# Design review: a nanobody against a DUF2190 family protein

An aspartate stands out on a strand of this binding site, with a leucine and further acidic side chains on the loops nearby. The target is a DUF2190 family protein from Pseudomonadota, and the binder is a 116-residue nanobody. All structures and outcomes here come from computed predictions of the interface, not from measurements.

Target sequence: MKNFVQHGATVTVTAPEDVLSGDGVLVGSLFGVSASDATAGAEVEVVTQGVFDITKSTSAFTQGQKVYWAAASKNVTGTASGNILIGVAVAAAASGDATARVRLNGSF

Starting nanobody: QLQLVESGGGLVQAGGSMRLSCAASGSVAKAYMGWHRQAPGKQRELVAAIRGDHLQYDDSVKGRFTISRDNTKNTVYLQMNSLKVEDTAVYYCARHDLGYKRESYWGQGTQVTVSS

Structure prediction before any mutation:
Amino acid sequence: MKNFVQHGATVTVTAPEDVLSGDGVLVGSLFGVSASDATAGAEVEVVTQGVFDITKSTSAFTQGQKVYWAAASKNVTGTASGNILIGVAVAAAASGDATARVRLNGSF
Amino acid sequence: QLQLVESGGGLVQAGGSMRLSCAASGSVAKAYMGWHRQAPGKQRELVAAIRGDHLQYDDSVKGRFTISRDNTKNTVYLQMNSLKVEDTAVYYCARHDLGYKRESYWGQGTQVTVSS
Repeated sequence: MKNFVQHGATVTVTAPEDVLSGDGVLVGSLFGVSASDATAGAEVEVVTQGVFDITKSTSAFTQGQKVYWAAASKNVTGTASGNILIGVAVAAAASGDATARVRLNGSF
Repeated sequence: QLQLVESGGGLVQAGGSMRLSCAASGSVAKAYMGWHRQAPGKQRELVAAIRGDHLQYDDSVKGRFTISRDNTKNTVYLQMNSLKVEDTAVYYCARHDLGYKRESYWGQGTQVTVSS
């Protein structure tokens, strides 16, 4: 297949800031979970599909709830306003939990 | 095996200050490290977290508590100022895996008691 570049589940982006493996990364409308550490301006692979444990706001989530990436806070929130829809919580997460388990929707 | 050991807890009067320490057996520089607390009859809740240069605080402690780390000592700190009776809890140090991993690692906890 001569015009194939790569599977769309993982894409290379220019890191918009220093990132660590497991961070949520937002570039424009593209959201993914970083596969490695990278300094700002370096290329990094981000995974756009799958289920991940991601840093969470202090609010509680219910199973199946829509969740959004809050870029300023670098965490997943249940608040839609000002934030980017990235998927759903696949399990409930208490307000005191440090992470939420999120299935990424793969949308841009 | 990662080990986390909290210290620095005790009794303090309301309005006072206290610093908790969490010594880790491994590097904390790139880890998602957090302080959690559990008051009697309540669920354990996240108080503060640090990951790289990013800091996160529960709203109830913003402006009063500061999380920091010393990468040379593999130690995470929680500086607690302007303590209130409602801050009374067992405080736990934790490391949380992100991405594909599904594990959190917890210390034994240290009691903080704030008297009026």

Numbering runs sequentially along each chain and follows no antibody scheme. Residues belong to the binder unless marked as the target's. The starting nanobody is the first running best.

Step 1. K30R+R51H changes two residues that lie against target Leu20. Lys30 in CDR1 forms a salt bridge with target Asp37, while Arg51 in CDR2 pairs with target Asp23 and hydrogen-bonds to the backbone of target Ser21. The variant's affinity is estimated to be lower than that of the running best. No reliable binding arrangement emerges, perhaps because histidine is too short and too weakly charged to replace Arg51.

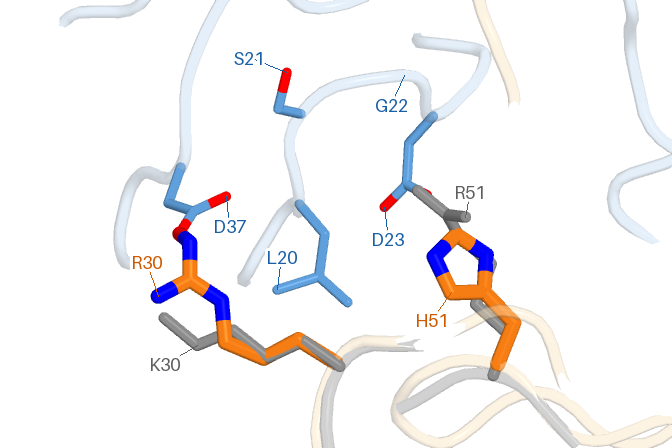
R51H and K30R beside target Leu20, Ser21, Asp23 and Asp37, with old side chains gray, new ones orange and target residues blue. Each close-up shows one of several predicted models, with close polar atoms joined by dashes; the text follows the consensus of the predictions, so the two can differ.

Step 2. G99L+R102Y alters CDR3, where Gly99 shares a backbone hydrogen bond with target Asp53 and Arg102 rests against the like-charged target Arg101. Predicted affinity after these mutations is reduced. The nanobody cannot be placed with confidence. Losing glycine's flexibility may cost more than removing the charge repulsion gains, but the two effects are not separated.

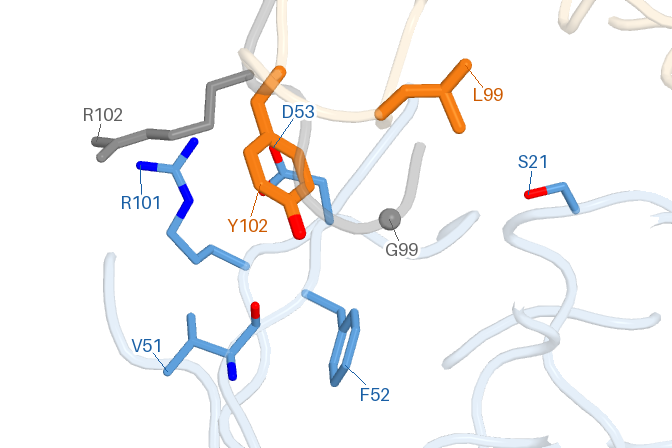
G99L and R102Y laid onto the earlier pose, near target Phe52, Asp53 and Arg101.

Step 3. L98F enlarges a CDR3 leucine nestled against target Gly22, Ile54 and Thr55. What it does in the model is reduce binding. The resulting pose is uncertain, and a rigid aromatic ring may simply fit this patch less well.

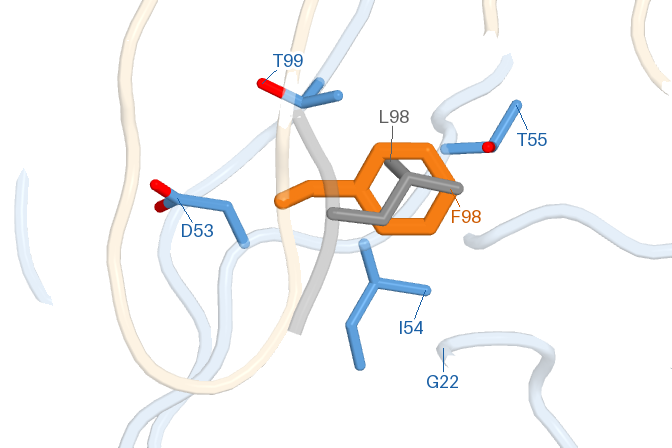
L98F among target Gly22, Asp53, Ile54, Thr55 and Thr99.

Step 4. Q56I+S104T replaces Gln56 in CDR2, which hydrogen-bonds to the backbone of target Lys56, and Ser104, which has no lasting contact. Following these mutations, the nanobody is expected to bind about as strongly as before, and the running best stands. Ile56 only grazes target Lys56 and Thr58, Thr104 stays clear, and framework Leu46 gains packing against target Gly96. The glutamine's hydrogen bond appears dispensable.

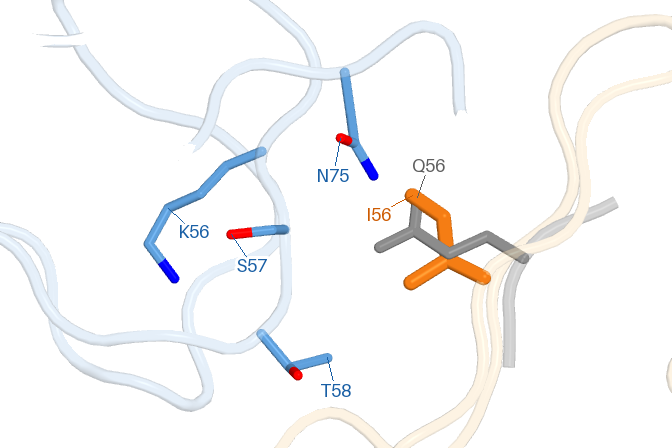
Q56I beside target Lys56, Ser57, Thr58 and Asn75.

Step 5. R51S+R102S removes the arginine paired with target Asp23 and the one next to target Arg101. The variant's affinity is estimated to fall below that of the running best. No dependable complex is modelled. Serine is unlikely to reproduce Arg51's reach or packing, which may outweigh any relief of repulsion at position 102.

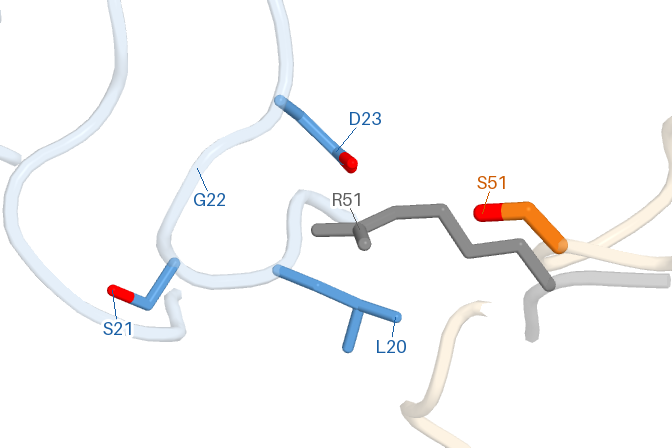
R51S near target Leu20, Ser21, Gly22 and Asp23.

Step 6. Y32H+R51K changes the partner of target Asp23 along with Tyr32 in CDR1, which lies across target Thr55, Ala98 and Thr99 and hydrogen-bonds to that alanine's backbone. Computed affinity is reduced. With the pose unresolved, the cause could be histidine's smaller ring, lysine's lack of a flat guanidinium group, or both.

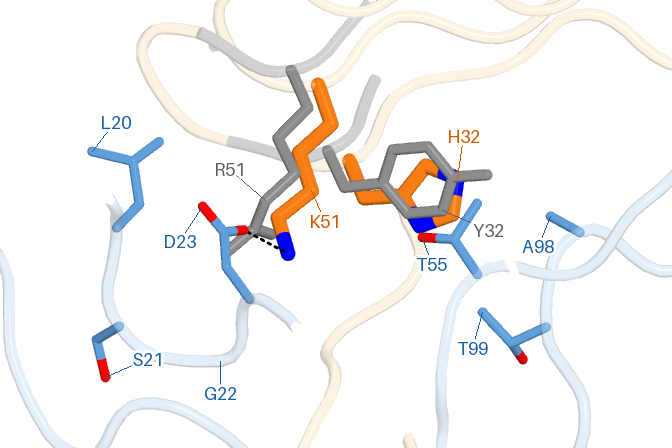
R51K and Y32H with target Leu20, Asp23, Thr55, Ala98 and Thr99.

Step 7. H54R+L98I replaces His54 in CDR2, which touches target Ser73 and Lys74 and bonds to the serine's backbone, and the leucine on target Gly22, Ile54 and Thr55. The predicted effect is to boost binding, and the pair enters the running best. Arg54 forms salt bridges with target Glu17 and Asp23 and a hydrogen bond to the backbone of target Gly24, though it lies near the positive target Lys74. Asp58 gains a hydrogen bond to target Thr58, while Ile98 makes only glancing contact and Gly99 loses its backbone bond. The new charge pairs are the likelier source of the gain, although neither mutation is tested alone.

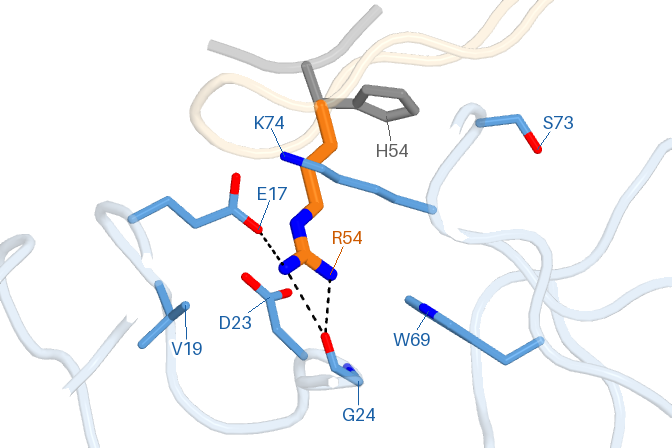
H54R amid target Glu17, Asp23, Gly24, Ser73 and Lys74.

Step 8. E103W puts a large aromatic side chain in place of a CDR3 glutamate with no stable target contact. Following this mutation, the nanobody is predicted to bind far more weakly. It has no well-defined placement, so contacts cannot explain the loss.

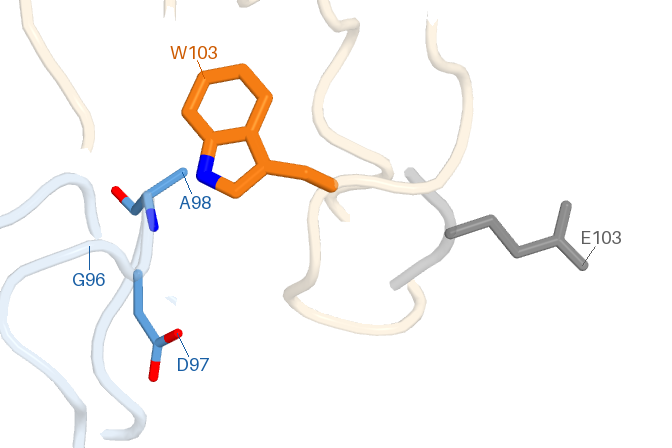
E103W laid onto the earlier pose, beside target Gly96, Asp97 and Ala98.

Step 9. R51I changes only the arginine that engages target Leu20, Ser21 and Asp23. The variant's affinity is estimated to be lower than that of the running best. No trustworthy pose results. Isoleucine offers hydrophobic surface but no charge or side-chain hydrogen bonds, suggesting that packing alone is insufficient here.

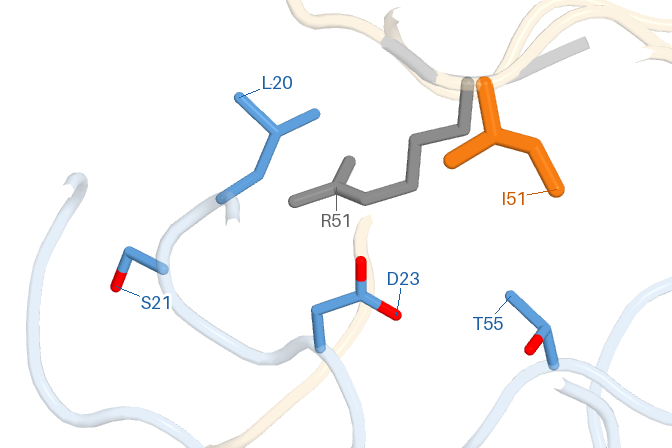
R51I near target Leu20, Ser21, Asp23 and Thr55.

Step 10. K30L+R102D removes the lysine paired with target Asp37 and reverses the charge of Arg102, which now forms a salt bridge with target Asp53 while still adjoining target Arg101. Predicted affinity is sharply reduced. The complex is poorly defined. Both salt bridges are presumably forfeited, and Asp102 may also repel target Asp53.

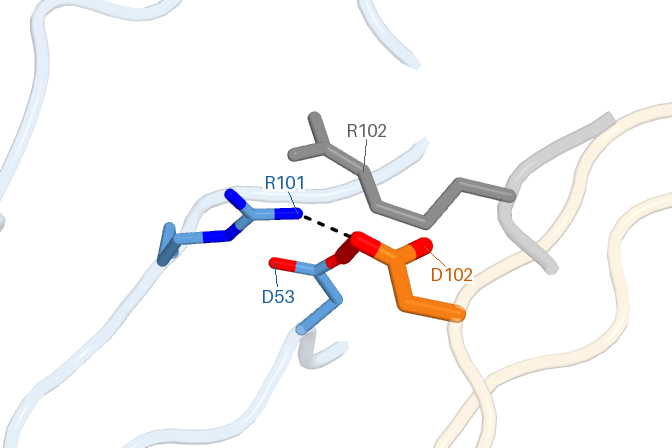
R102D beside target Asp53 and Arg101.

Step 11. Y32Q+H96M replaces two rings that meet target Ala98, one from CDR1 and one from CDR3. What the pair does in the model is greatly reduce binding. No convincing arrangement is found. Flexible chains may cover this patch of small target residues less well than flat rings do.

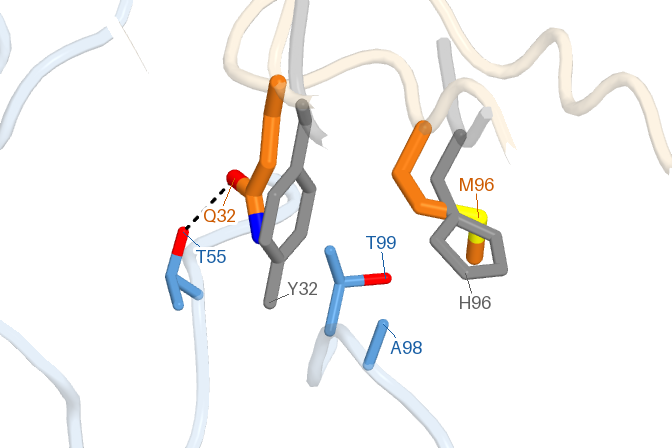
Y32Q and H96M near target Thr55, Ala98 and Thr99.

Step 12. H96W+E103W puts tryptophans in place of the histidine on target Ala98 and the unengaged glutamate. Following these mutations, the nanobody is expected to bind more strongly, and both are carried forward. Trp96 covers target Asp97 and Ala98 and hydrogen-bonds to target Thr99, while Trp103 meets the same alanine and bonds to the backbone of target Gly96. Gln56 gains contacts with target Thr58 and Asp97, but Tyr32 loses its hydrogen bond and its hold on target Thr55. Since E103W alone fares badly, its effect evidently depends on position 96, perhaps because the rings settle together. H96W alone is untested.

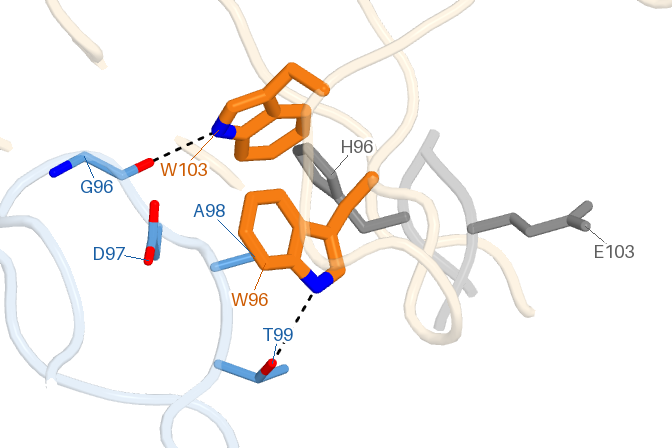
H96W and E103W along target Gly96, Asp97, Ala98 and Thr99.

Step 13. I98L restores leucine where isoleucine only brushes target Asp53. The variant's affinity is estimated to be higher than that of the running best, which it replaces. Leu98 sits against target Asp53 and Thr99, and Tyr32 regains target Thr55. Branching farther from the backbone seems to fit better, which also supports Arg54 as the useful half of step 7.

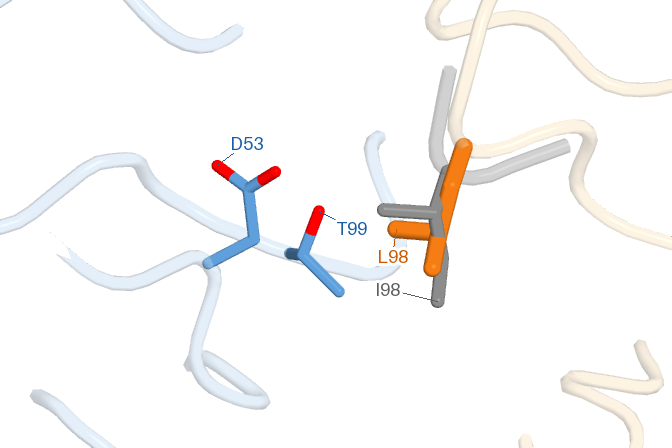
I98L beside target Asp53 and Thr99.

Step 14. Y32Q+R51G removes the ring over target Thr55, Ala98 and Thr99 and the entire side chain reaching target Leu20 and Asp23. Computed affinity is greatly reduced. The model settles on no clear complex, plausibly because two anchors are lost at once.

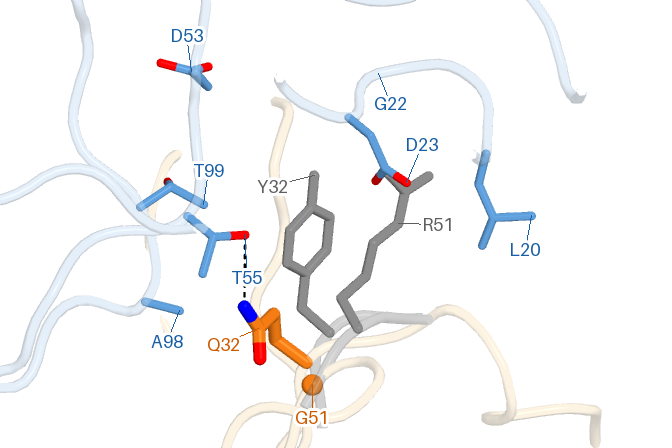
Y32Q and R51G with target Leu20, Asp23, Thr55, Ala98 and Thr99.

Step 15. W103R exchanges the tryptophan on target Gly96 and Ala98 for a flexible, positive side chain. Its predicted effect is to reduce binding severely. Arg103 finds no lasting partner, the nanobody shifts, and Arg54 loses its packing against target Asp23 and its bond to target Gly24. In this background, Trp103 appears to help orient the whole binder.

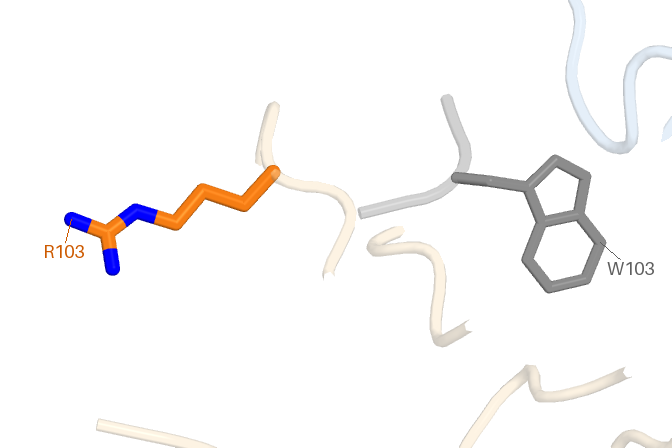
W103R with the old binder laid onto the new pose and no target residue close enough to draw.

Step 16. R54F+Q56W replaces the arginine bridging target Glu17 and Asp23 and the glutamine bonded to the backbones of target Lys56 and Asp97. Following these mutations, modelled binding is far weaker. The pose moves, with Phe54 against target Ala71 and Ala72, Trp56 against the latter, and Arg51 off target Leu20. Lost charge pairing and added bulk could both contribute.

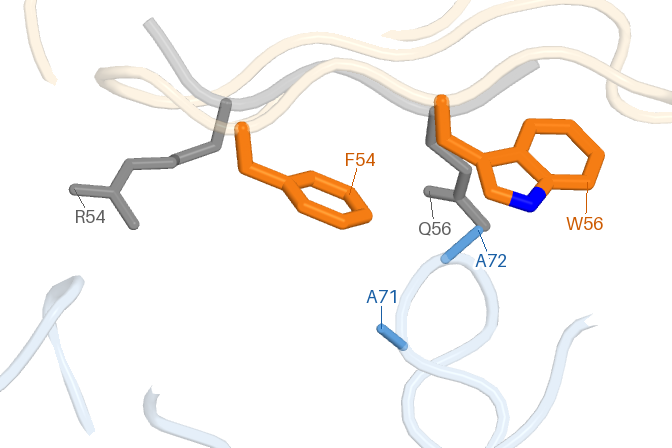
R54F and Q56W near target Ala71 and Ala72, with the old binder laid onto the new pose.

Step 17. R54N+W96H shortens the same arginine and reverts the tryptophan on target Asp97, Ala98 and Thr99. The variant's affinity is estimated to be far below that of the running best. Its placement is unreliable. Asparagine cannot form salt bridges and histidine covers less surface, so either change may be responsible.

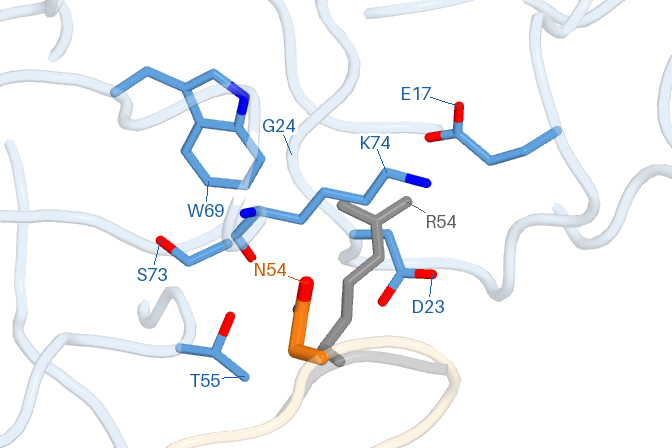
R54N laid onto the earlier pose, near target Glu17, Asp23, Gly24 and Lys74.

Step 18. Q56V+K101R replaces the glutamine that bonds to the target backbone and touches target Ser57 and Thr58, plus a CDR3 lysine near target Arg101. Predicted affinity is improved, and this becomes the running best. Val56 rests on target Ser57, and Leu98 loses contact with target Thr99. Binder Arg101 hydrogen-bonds to the backbone of target Ala92 and lies against target Arg101. Arginines can stack despite their like charge, which may help, but the valine's contribution is not isolated.

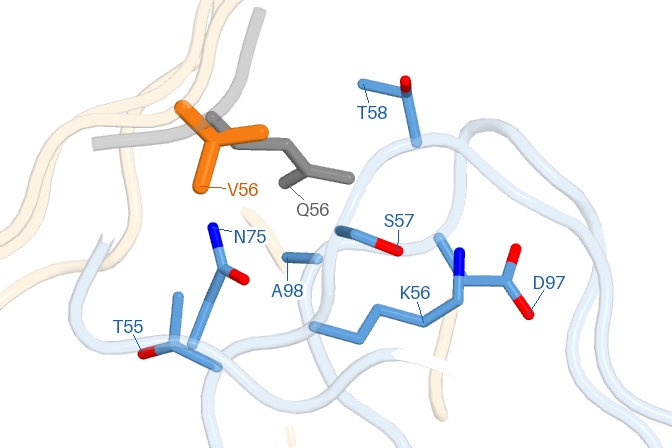
Q56V beside target Lys56, Ser57, Thr58 and Asp97.

Step 19. K30Y+Y57V changes the lysine on target Leu20 and Asp37 and a CDR2 tyrosine that skims target Thr58. What the pair does in the model is reduce binding, so it is not kept. Tyr30 touches both of the lysine's partners and hydrogen-bonds to the aspartate, while Val57 remains peripheral. Trading a salt bridge for a neutral hydrogen bond may explain the loss, though Tyr57 could also support the nanobody's own structure.

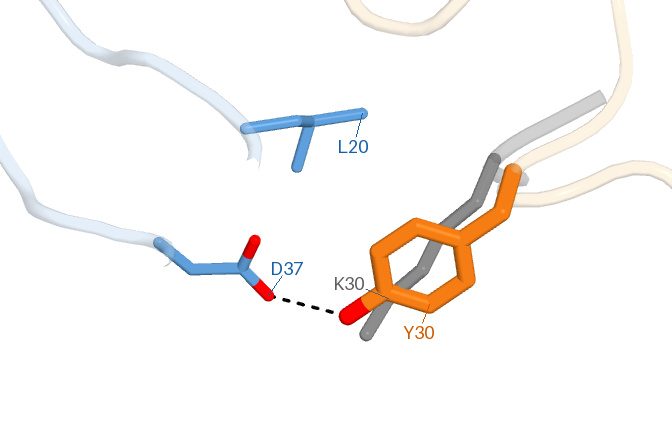
K30Y beside target Leu20 and Asp37.

The overall best design comes from step 18 and carries H54R+Q56V+H96W+K101R+E103W. It is predicted to bind far better than the starting nanobody, and its interface is modelled with confidence.

Final nanobody: QLQLVESGGGLVQAGGSMRLSCAASGSVAKAYMGWHRQAPGKQRELVAAIRGDRLVYDDSVKGRFTISRDNTKNTVYLQMNSLKVEDTAVYYCARWDLGYRRWSYWGQGTQVTVSS

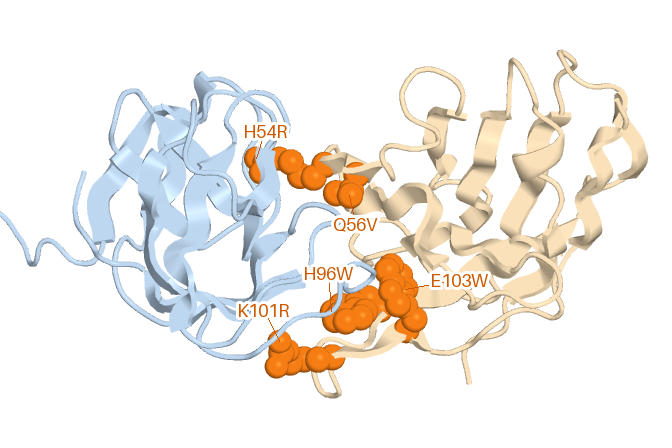
The final complex, with the target pale blue, the binder pale orange and side chains that differ from the start as orange spheres.

The predictions favor long, positive side chains facing the target's acidic residues: Arg51 and Arg54 at target Asp23, Arg54 also at target Glu17, and Lys30 at target Asp37. Around target Ala98 they favor aromatic rings, namely Tyr32 with Trp96 and Trp103 introduced together. Leucine suits position 98 better than isoleucine or phenylalanine, and Val56 with binder Arg101 is favored as a pair.

They argue against replacing Arg51, introducing Trp103 while His96 remains, or exchanging Trp103 for arginine once both tryptophans are present. Variants that remove the charge at position 30 or 54, or replace Tyr32, Gly99 or Arg102, also fare worse, although that evidence comes entirely from paired mutations.